# Mutating a minibinder against a bacterial CinA C-terminal domain

The target is a bacterial CinA C-terminal domain-containing protein.

Target sequence: MNIEMEIGRLLTIKGLTLSIAESCTGGMVCSRITDVSGSSIYFTGGVIAYSNKIKIQMLGVKQEALDTHGAVSAQVAIEMAKGVRERYETNIGLAITGIAGPDGGSLQKPVGLVYLSLKPNTGETICKKCKFIGERKDIRIQSTQMMLEMLLEYLINGS

Starting binder: MSKYRLRVEVERPSAELLRKVLDEVEDMLRALEETDADVVRGIFRFPDGDDTVVASIRLERID

In silico complex, binder last:
């Protein structure tokens, strides 16, 4: 059983619903989740928030957080996860924001920097900061896989 | 006063790399202080000569 099917099994058994906010991954996380037949039982929907304007308008990310920390930050990732969860009225919101490259990096925020967040209605709010290596496709694939792994770990250990 | 648990796993880092790992811990603490996150985890791949060193960091608020 692949990771997506195990996630689906656990979400179904626990009666939990899921929504996802993506930036650099462009819908790859949602695509992996929906590869499972019957995923509509637990997956409500997602947002591709590829600009700061959409992060604000669709997810309620605060202008101050964007101005202070930038879009690729723990603060914005957590706000994105909260926003998608609230907008889609789910038990769990996931968010991913990062720099897939080849452009957009800096010395302080290099290509491969990705923040992942999981924000449940109840239980622990989790943020993961990752620095991946490889080309744009590699970084997007690794980010997607890490998000699924983070969700699975939460479902197994978040009792 | 909040209390925290820190776990760091990294194998054979240079002193320079250890300093980078400590910088990441400080940034993660700031994220916990400035957000409502309960746990911040880090997975960092650092070049160290011809090798890549992986650091795993877990910082959590425990009260």
């Amino acid at each position: 059983m692949n990771i997506e099917m195990e996630i689906g099994r656990l979400l179904t058994i626990k009666g939990l619903t899921l929504s996802i906010a993506e930036s650099c991954t462009g819908g790859m996380v949602c695509s992996r989740i929906t590869d499972v037949s019957g995923s509509s039982i637990y997956f409500t929907g997602g947002v591709i928030a590829y600009s700061n304007k959409i992060k604000i308008q669709m997810l309620g990310v605060k202008q101050e957080a964007l101005d202070t920390h930038g879009a690729v930050s723990a603060q914005v990732a957590i706000e994105m996860a909260k926003g998608v969860r609230e907008r889609y009225e789910t038990n769990i919101g996931l968010a991913i924001t990062g720099i897939a490259g080849p452009d957009g990096g800096s010395l302080q925020k290099p290509v491969g920097l990705v923040y992942l967040s999981l924000k449940p209605n109840t239980g622990e709010t989790i943020c993961k900061k990752c620095k991946f290596i490889g080309e744009r496709k590699d970084i997007r694939i690794q980010s997607t896989q890490m998000m699924l792994e983070m969700l699975l770990e939460y479902l197994i250990n978040g009792s | 006063m909040s209390k925290y648990r820190l776990r760091v796993e990294v194998e054979r880092p240079s002193a320079e790399l250890l300093r980078k790992v400590l910088d990441e811990v400080e940034d993660m603490l700031r994220a916990l202080e400035e957000t409502d996150a309960d746990v911040v985890r880090g997975i960092f791949r650092f070049p160290d000569g011809d090798d890549t060193v992986v650091a795993s960091i877990r910082l959590e608020r425990i009260d």

All structures here are computed, and the effect of each mutation is inferred from those predictions rather than measured.

## 1. Ala37Gly

Ala37Gly is predicted to impair binding. The binder's Ala37 sits in the loop leading into its second strand and only grazes target Ile78 and Thr125, yet with glycine the complex cannot be modelled confidently. Added flexibility may unsettle the loop. The starting design remains the current lead.

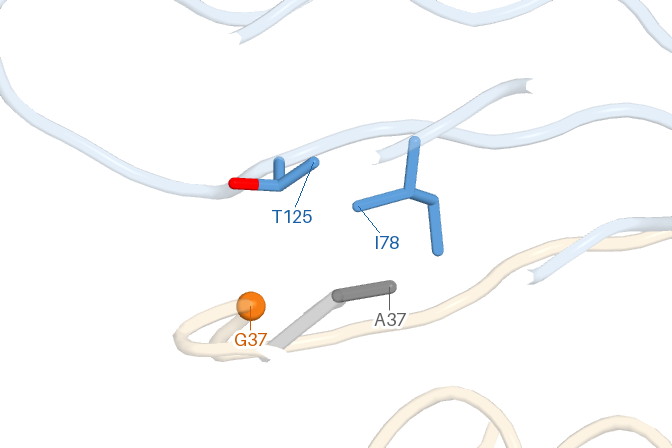
Ala37Gly near target Ile78 and Thr125, with the old side chain in gray, the new one in orange and target residues in blue. The close-ups each come from a single predicted structure, whose polar contacts are dashed; the text goes by what most predictions agree on, which may be fewer bonds.

## 2. Arg45Gly

Predicted affinity is lower with Arg45Gly. In the binder's second strand, Arg45 hydrogen-bonds backbone to backbone with target Lys131 and packs against Ile133. The variant has no reliable docked structure, plausibly because glycine both removes the packing and favors a strand poorly.

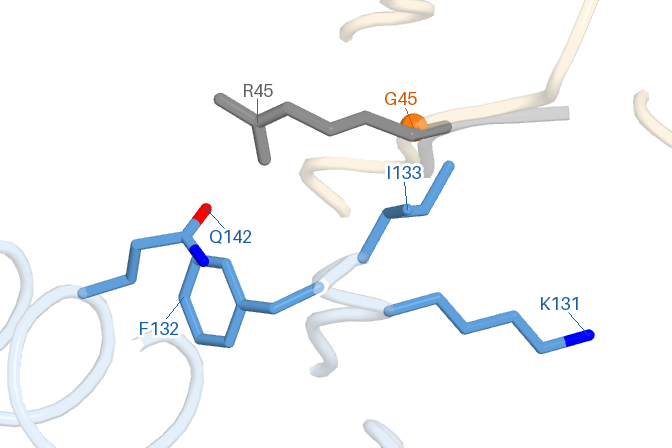
Arg45Gly with target Lys131, Phe132, Ile133 and Gln142.

## 3. Ala37Asp

Ala37Asp is a poorer predicted binder. The light contact of alanine with target Ile78 and Thr125 gives way to an uncertain placement of the whole binder. A short, charged side chain may sit badly beside the greasy Ile78, though there are no trustworthy contacts to confirm that.

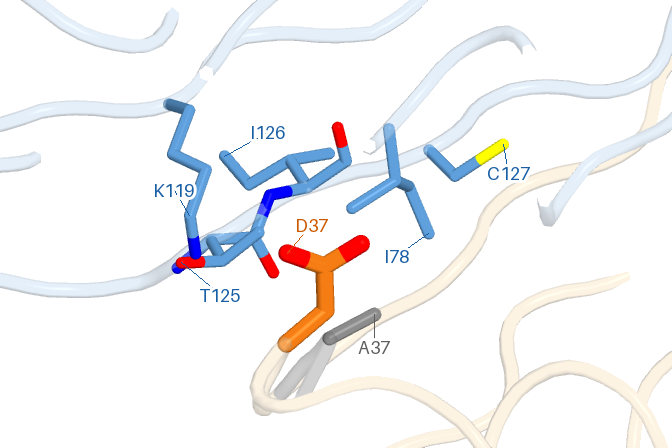
Ala37Asp laid onto the earlier design's pose, with target Ile78, Lys119, Thr125, Ile126 and Cys127.

## 4. Val40Met

Val40Met is predicted to improve binding. From the binder's second strand, valine just brushes target Cys127, whereas methionine packs against both Cys127 and Ala74. The longer, flexible side chain appears to reach a nonpolar patch that valine leaves largely uncovered. This variant becomes the current lead.

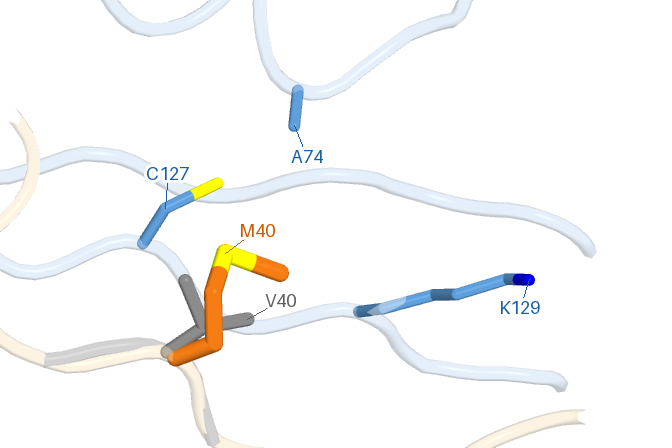
Val40Met with target Ala74, Cys127 and Lys129.

## 5. Asp38Ala

Asp38Ala ranks lower than the current lead. The binder's loop residue Asp38 packs on target Glu124 and bonds to the backbone of Thr125 through both its own backbone and its side chain. Alanine keeps the packing and the backbone bond but cannot make the side-chain bond.

Nearby, binder Val39 loses its backbone bond to Thr125, and binder Asp36 switches its salt bridge from target Lys119 to Lys82. This suggests that the aspartate helps secure this end of the paired strands.

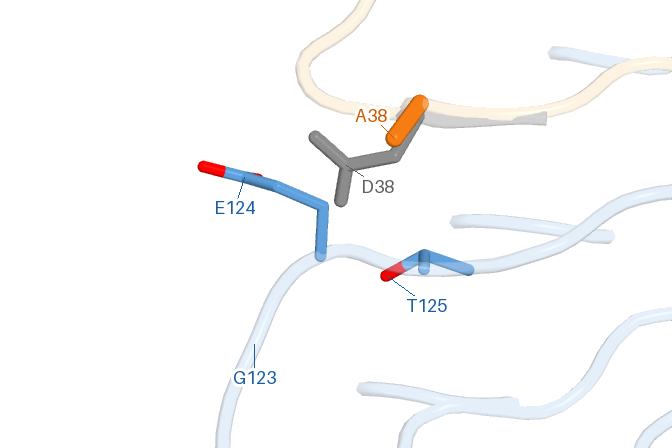
Asp38Ala with target Gly123, Glu124 and Thr125.

## 6. Arg58Lys

Arg58Lys is predicted to be neutral and is not kept. Neither residue makes a consistent target contact from this spot on the binder's third strand, and the charge stays the same. A backbone bond between binder Ile43 and target Lys129 drops out without an evident cost.

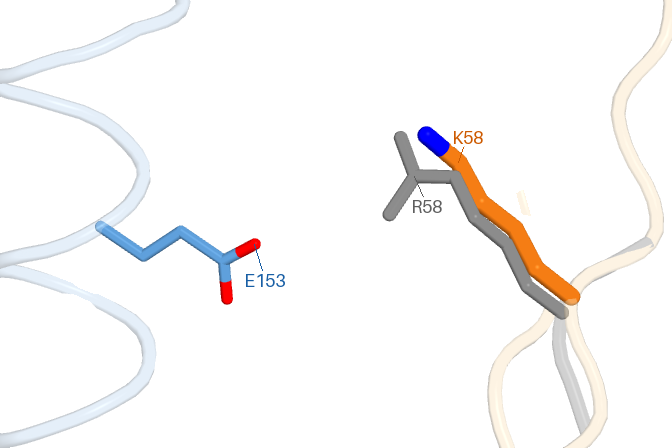
Arg58Lys with target Glu153.

## 7. Ala37Glu

With Ala37Glu, predicted affinity is about the same. Glutamate goes well beyond alanine's glancing contact, packing on target Ile78 and Thr125 and hydrogen-bonding to the side chain and backbone of Thr125. However, binder Asp38 loses its own bonds to Thr125, and binder Asp36 loses its salt bridge with target Lys119. Gains and losses seem to cancel, and Ala37 stays.

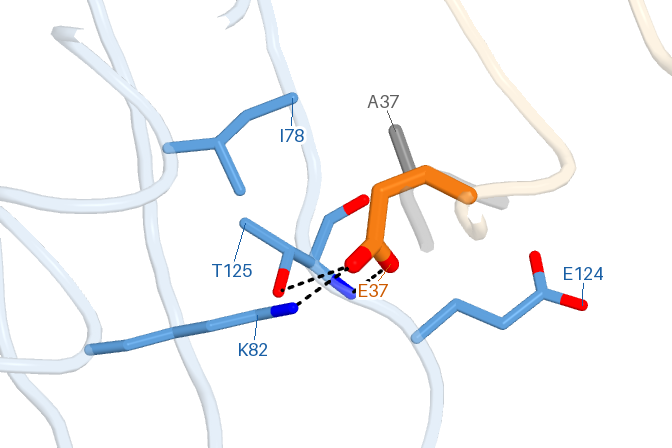
Ala37Glu with target Ile78, Lys82, Glu124 and Thr125.

## 8. Gly42Glu

Gly42Glu ranks level with the current lead and is set aside. Glycine in the binder's second strand hardly meets target Lys129. Glutamate packs against that lysine but forms no salt bridge, while binder Phe44 stops packing on it, so one contact may simply replace another.

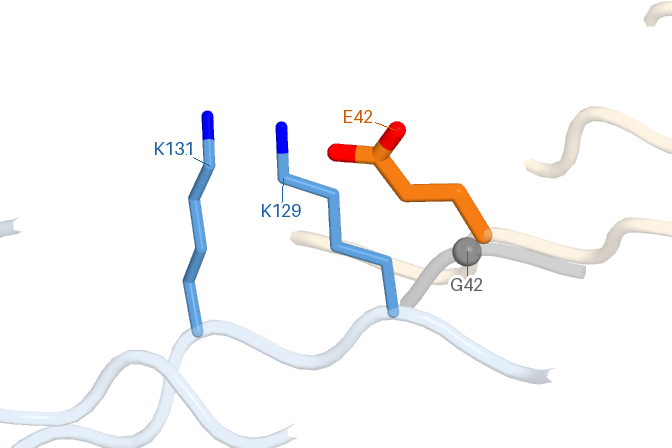
Gly42Glu with target Lys129 and Lys131.

## 9. Val39Ile

Val39Ile leaves predicted binding essentially unchanged. Like valine, isoleucine pairs the binder's second strand with the backbone of target Thr125 and Cys127 and packs on Ile126. It adds contact with target Glu124, apparently too little to matter. Both residues are beta-branched and well suited to a strand, and the current lead keeps valine.

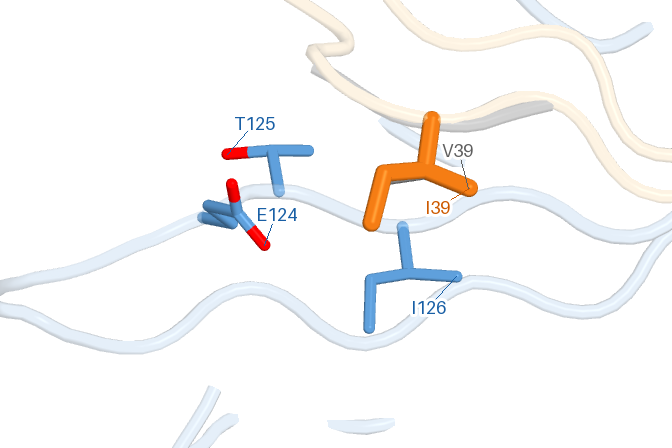
Val39Ile with target Glu124, Thr125 and Ile126.

## 10. Asp38Ile

Asp38Ile is predicted to be deleterious. Aspartate rests on target Glu124 and bonds to Thr125, but with isoleucine no dependable complex emerges. Like alanine, isoleucine cannot hydrogen-bond through its side chain, and its branched bulk may also strain the binder's loop.

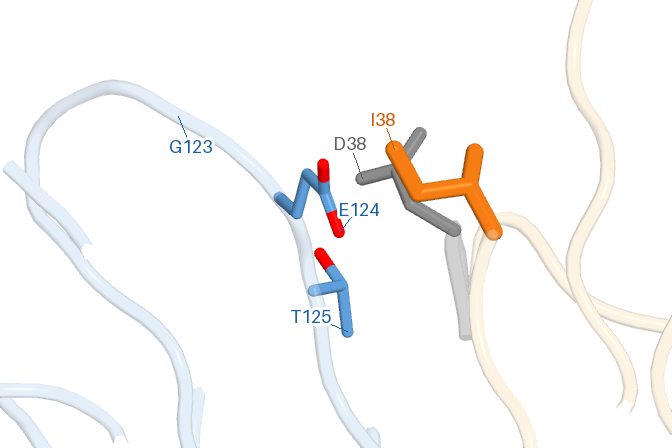
Asp38Ile with target Gly123, Glu124 and Thr125.

## 11. Val39Met

Val39Met is a poorer predicted binder than the current lead. Methionine retains valine's backbone bonds to target Thr125 and Cys127 and its packing on Ile126, so the contacts do not explain the drop. Since isoleucine is tolerated, one possibility is that this strand position prefers beta-branching.

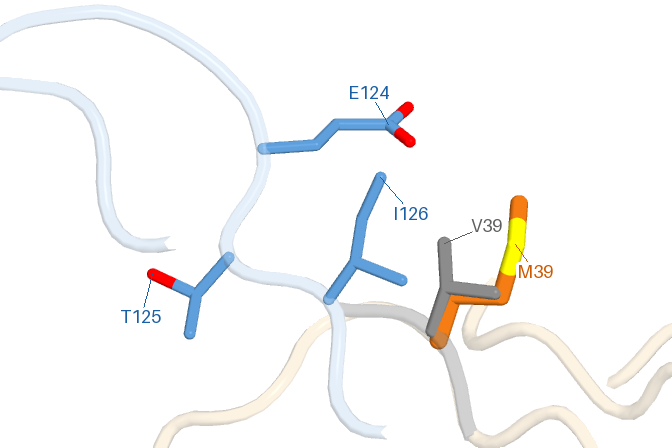
Val39Met with target Glu124, Thr125 and Ile126.

## 12. Arg41Glu

Arg41Glu is predicted to be beneficial. Midway along the binder's second strand, arginine forms a salt bridge with target Glu153 but lies against the like-charged Lys128. Glutamate reverses that arrangement, bridging to Lys128 while sitting near Glu153, and the backbone bonds to target Cys127 and Lys129 persist.

Because this side chain packs directly on Lys128, relieving that repulsion probably matters more than keeping the bridge to Glu153. The current lead now carries Val40Met + Arg41Glu.

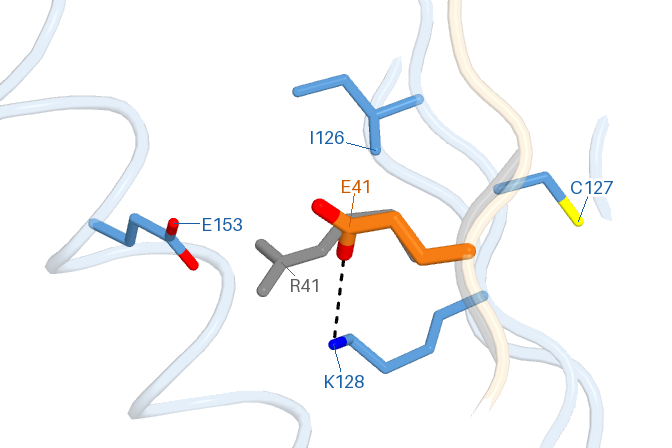
Arg41Glu with target Ile126, Cys127, Lys128 and Glu153.

## 13. Ala37Ser

Ala37Ser ranks lower. Serine exchanges alanine's faint contact with target Ile78 and Thr125 for a hydrogen bond to the Thr125 backbone, and the contacts give no clear reason why that hurts. Alanine and glutamate may both offer Ile78 some nonpolar surface that glycine, aspartate and serine do not.

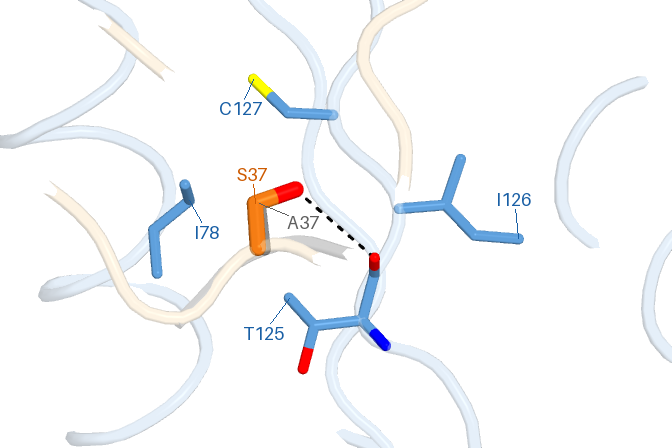
Ala37Ser with target Ile78, Thr125, Ile126 and Cys127.

## 14. Asp38Val

Predicted affinity falls with Asp38Val. Valine still packs on target Glu124 and pairs with the Thr125 backbone, but aspartate's side-chain bond is gone, and binder Val39 again loses its backbone bond to Thr125. Together with the alanine and isoleucine variants, this points to a need for a hydrogen-bonding side chain in this part of the binder's loop.

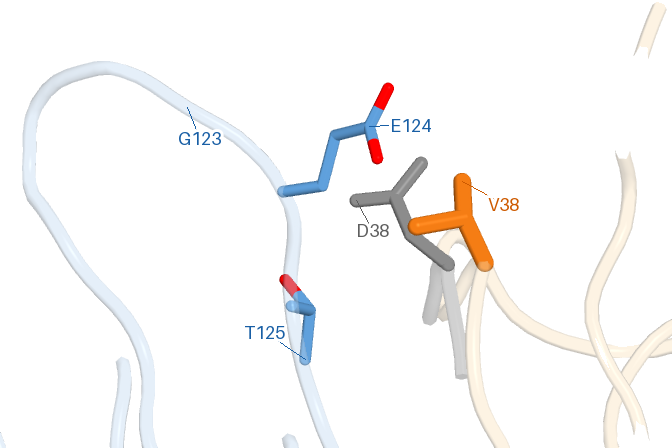
Asp38Val with target Gly123, Glu124 and Thr125.

## 15. Glu41Ala

Glu41Ala is predicted to be neutral, but the binder docks differently. Glutamate pairs with the backbone of target Cys127 and Lys129 and bridges to Lys128. Alanine instead pairs with target Lys131 and Ile133 and packs on Phe132, farther along the same edge.

The tie therefore compares different binding modes and cannot show that the salt bridge is dispensable. Glu41 is retained, and its charge may help set the alignment of the strands.

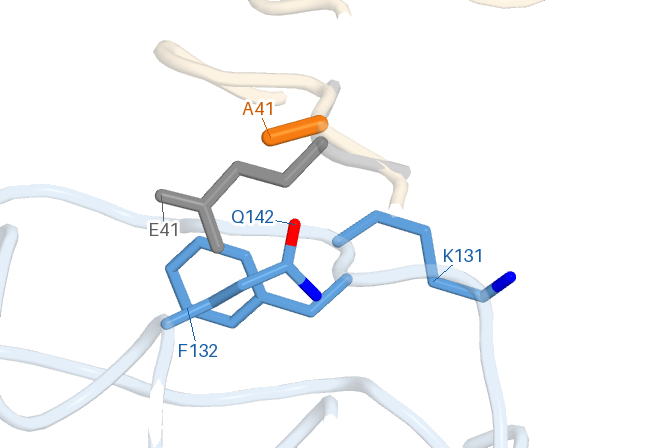
Glu41Ala with the old binder laid onto the new pose, showing target Lys131, Phe132 and Gln142.

## 16. Phe44Met

Phe44Met makes no appreciable difference to predicted binding and is not adopted. From the binder's second strand, both side chains pack against target Lys129 and Lys131. Lysine has a long hydrocarbon stem, and methionine seems to cover these stems about as well as an aromatic ring does.

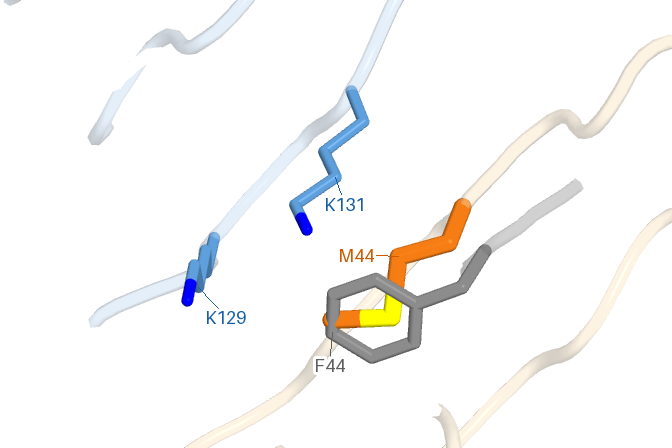
Phe44Met with target Lys129 and Lys131.

## 17. Phe44Glu

Phe44Glu ranks about the same as the current lead. Glutamate gives up phenylalanine's packing on target Lys129, keeps that on Lys131 and adds a salt bridge to Lys131. Meanwhile, binder Glu24 loses its bridge to the same lysine, which suggests that the interaction has merely changed hands. Phe44 remains.

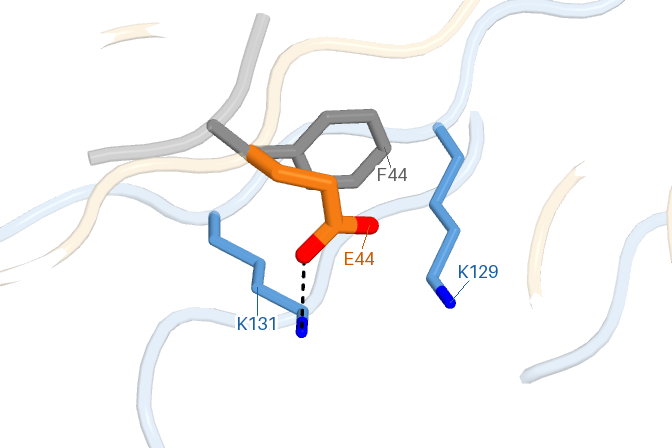
Phe44Glu with target Lys129 and Lys131.

## 18. Glu24Asp

Glu24Asp is predicted to improve binding by a large margin. On the binder's helix, either acid forms salt bridges with target Lys129 and Lys131, so the local contacts do not account for the gain. The differences lie elsewhere: binder Arg45 now packs on target Phe132 and hydrogen-bonds to Gln142, and binder Pro47 packs on target Ile133.

The shorter side chain may let the far end of the binder's second strand settle closer to the target. Glu24Asp joins Val40Met + Arg41Glu in the current lead.

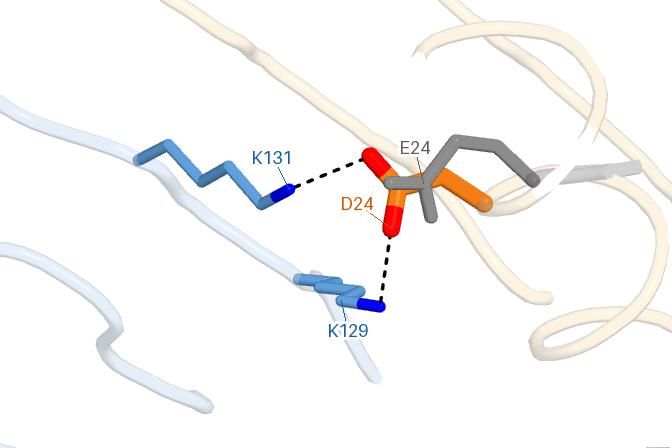
Glu24Asp with target Lys129 and Lys131.

## 19. Asp24Glu + Val39Ile + Arg45Gln + Ser56Thr

Asp24Glu + Val39Ile + Arg45Gln + Ser56Thr is a better predicted binder and becomes the current lead. Binder position 24 returns to glutamate, still bridging to target Lys129 and Lys131. Ile39 keeps valine's contacts and adds packing on target Glu124. Position 56, on the binder's third strand, makes no lasting target contact as serine or threonine.

Gln45 preserves arginine's backbone bond to target Lys131, packing on Phe132 and hydrogen bond to Gln142. It also packs on Ile133 and bonds to its backbone, which suits an amide that can both donate and accept hydrogen bonds. Elsewhere, binder Glu34, Asp36 and Met40 lose their contacts with target Gln75, Lys119 and Ala74, respectively.

Gln45 is a plausible contributor, especially as Val39Ile alone is neutral in an earlier background, but the mutations arrive together and none can be given the credit.

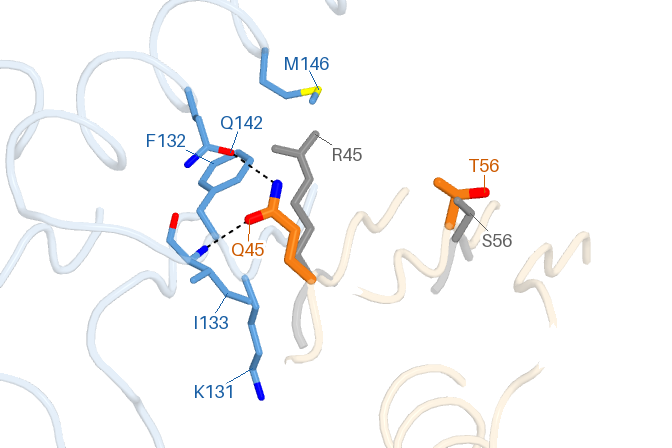
Arg45Gln and Ser56Thr with target Lys131, Phe132, Ile133, Gln142 and Met146.

## The resulting design

The best design overall carries Val39Ile + Val40Met + Arg41Glu + Arg45Gln + Ser56Thr. It ranks far higher than the starting binder, and its interface is predicted with confidence.

Final binder: MSKYRLRVEVERPSAELLRKVLDEVEDMLRALEETDADIMEGIFQFPDGDDTVVATIRLERID

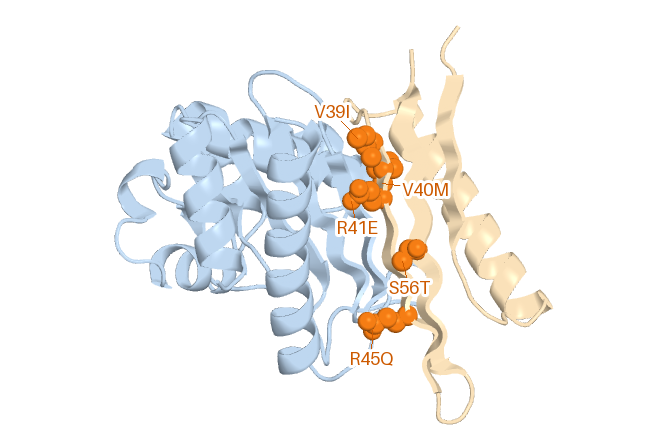
The whole final complex, with the target in pale blue, the binder in pale orange and side chains that differ from the start as orange spheres.

## What this target wants from a binder

The predictions favor a binder strand that pairs with the target's edge from Thr125 to Lys131, using the backbones of binder residues 38, 39, 41, 43 and 45. At the entry to that strand, they favor Asp38, whose side chain bonds to target Thr125, preceded by alanine or glutamate at 37.

Along the strand, the preferred choices are valine or isoleucine at 39 against target Ile126, methionine at 40 against Cys127, and glutamate at 41 beside Lys128. Binder Ile43 packs on target Cys130 and Met146, though no alternative is tested. At 45, a long polar side chain can reach target Phe132, Ile133 and Gln142, and glutamine does so in the best design.

Target Lys129 and Lys131 are met by acids on the binder's helix, with position 24 bridging to both and Asp27 to Lys129. Whether aspartate or glutamate is better at 24 may depend on the surrounding sequence. Binder position 44 accepts phenylalanine, methionine or glutamate, and extra acids at 42 or 44 bring no predicted gain.

The models disfavor glycine at 37 or 45, aspartate or serine at 37, nonpolar replacements for Asp38, methionine at 39, and arginine at 41, where it lies against target Lys128.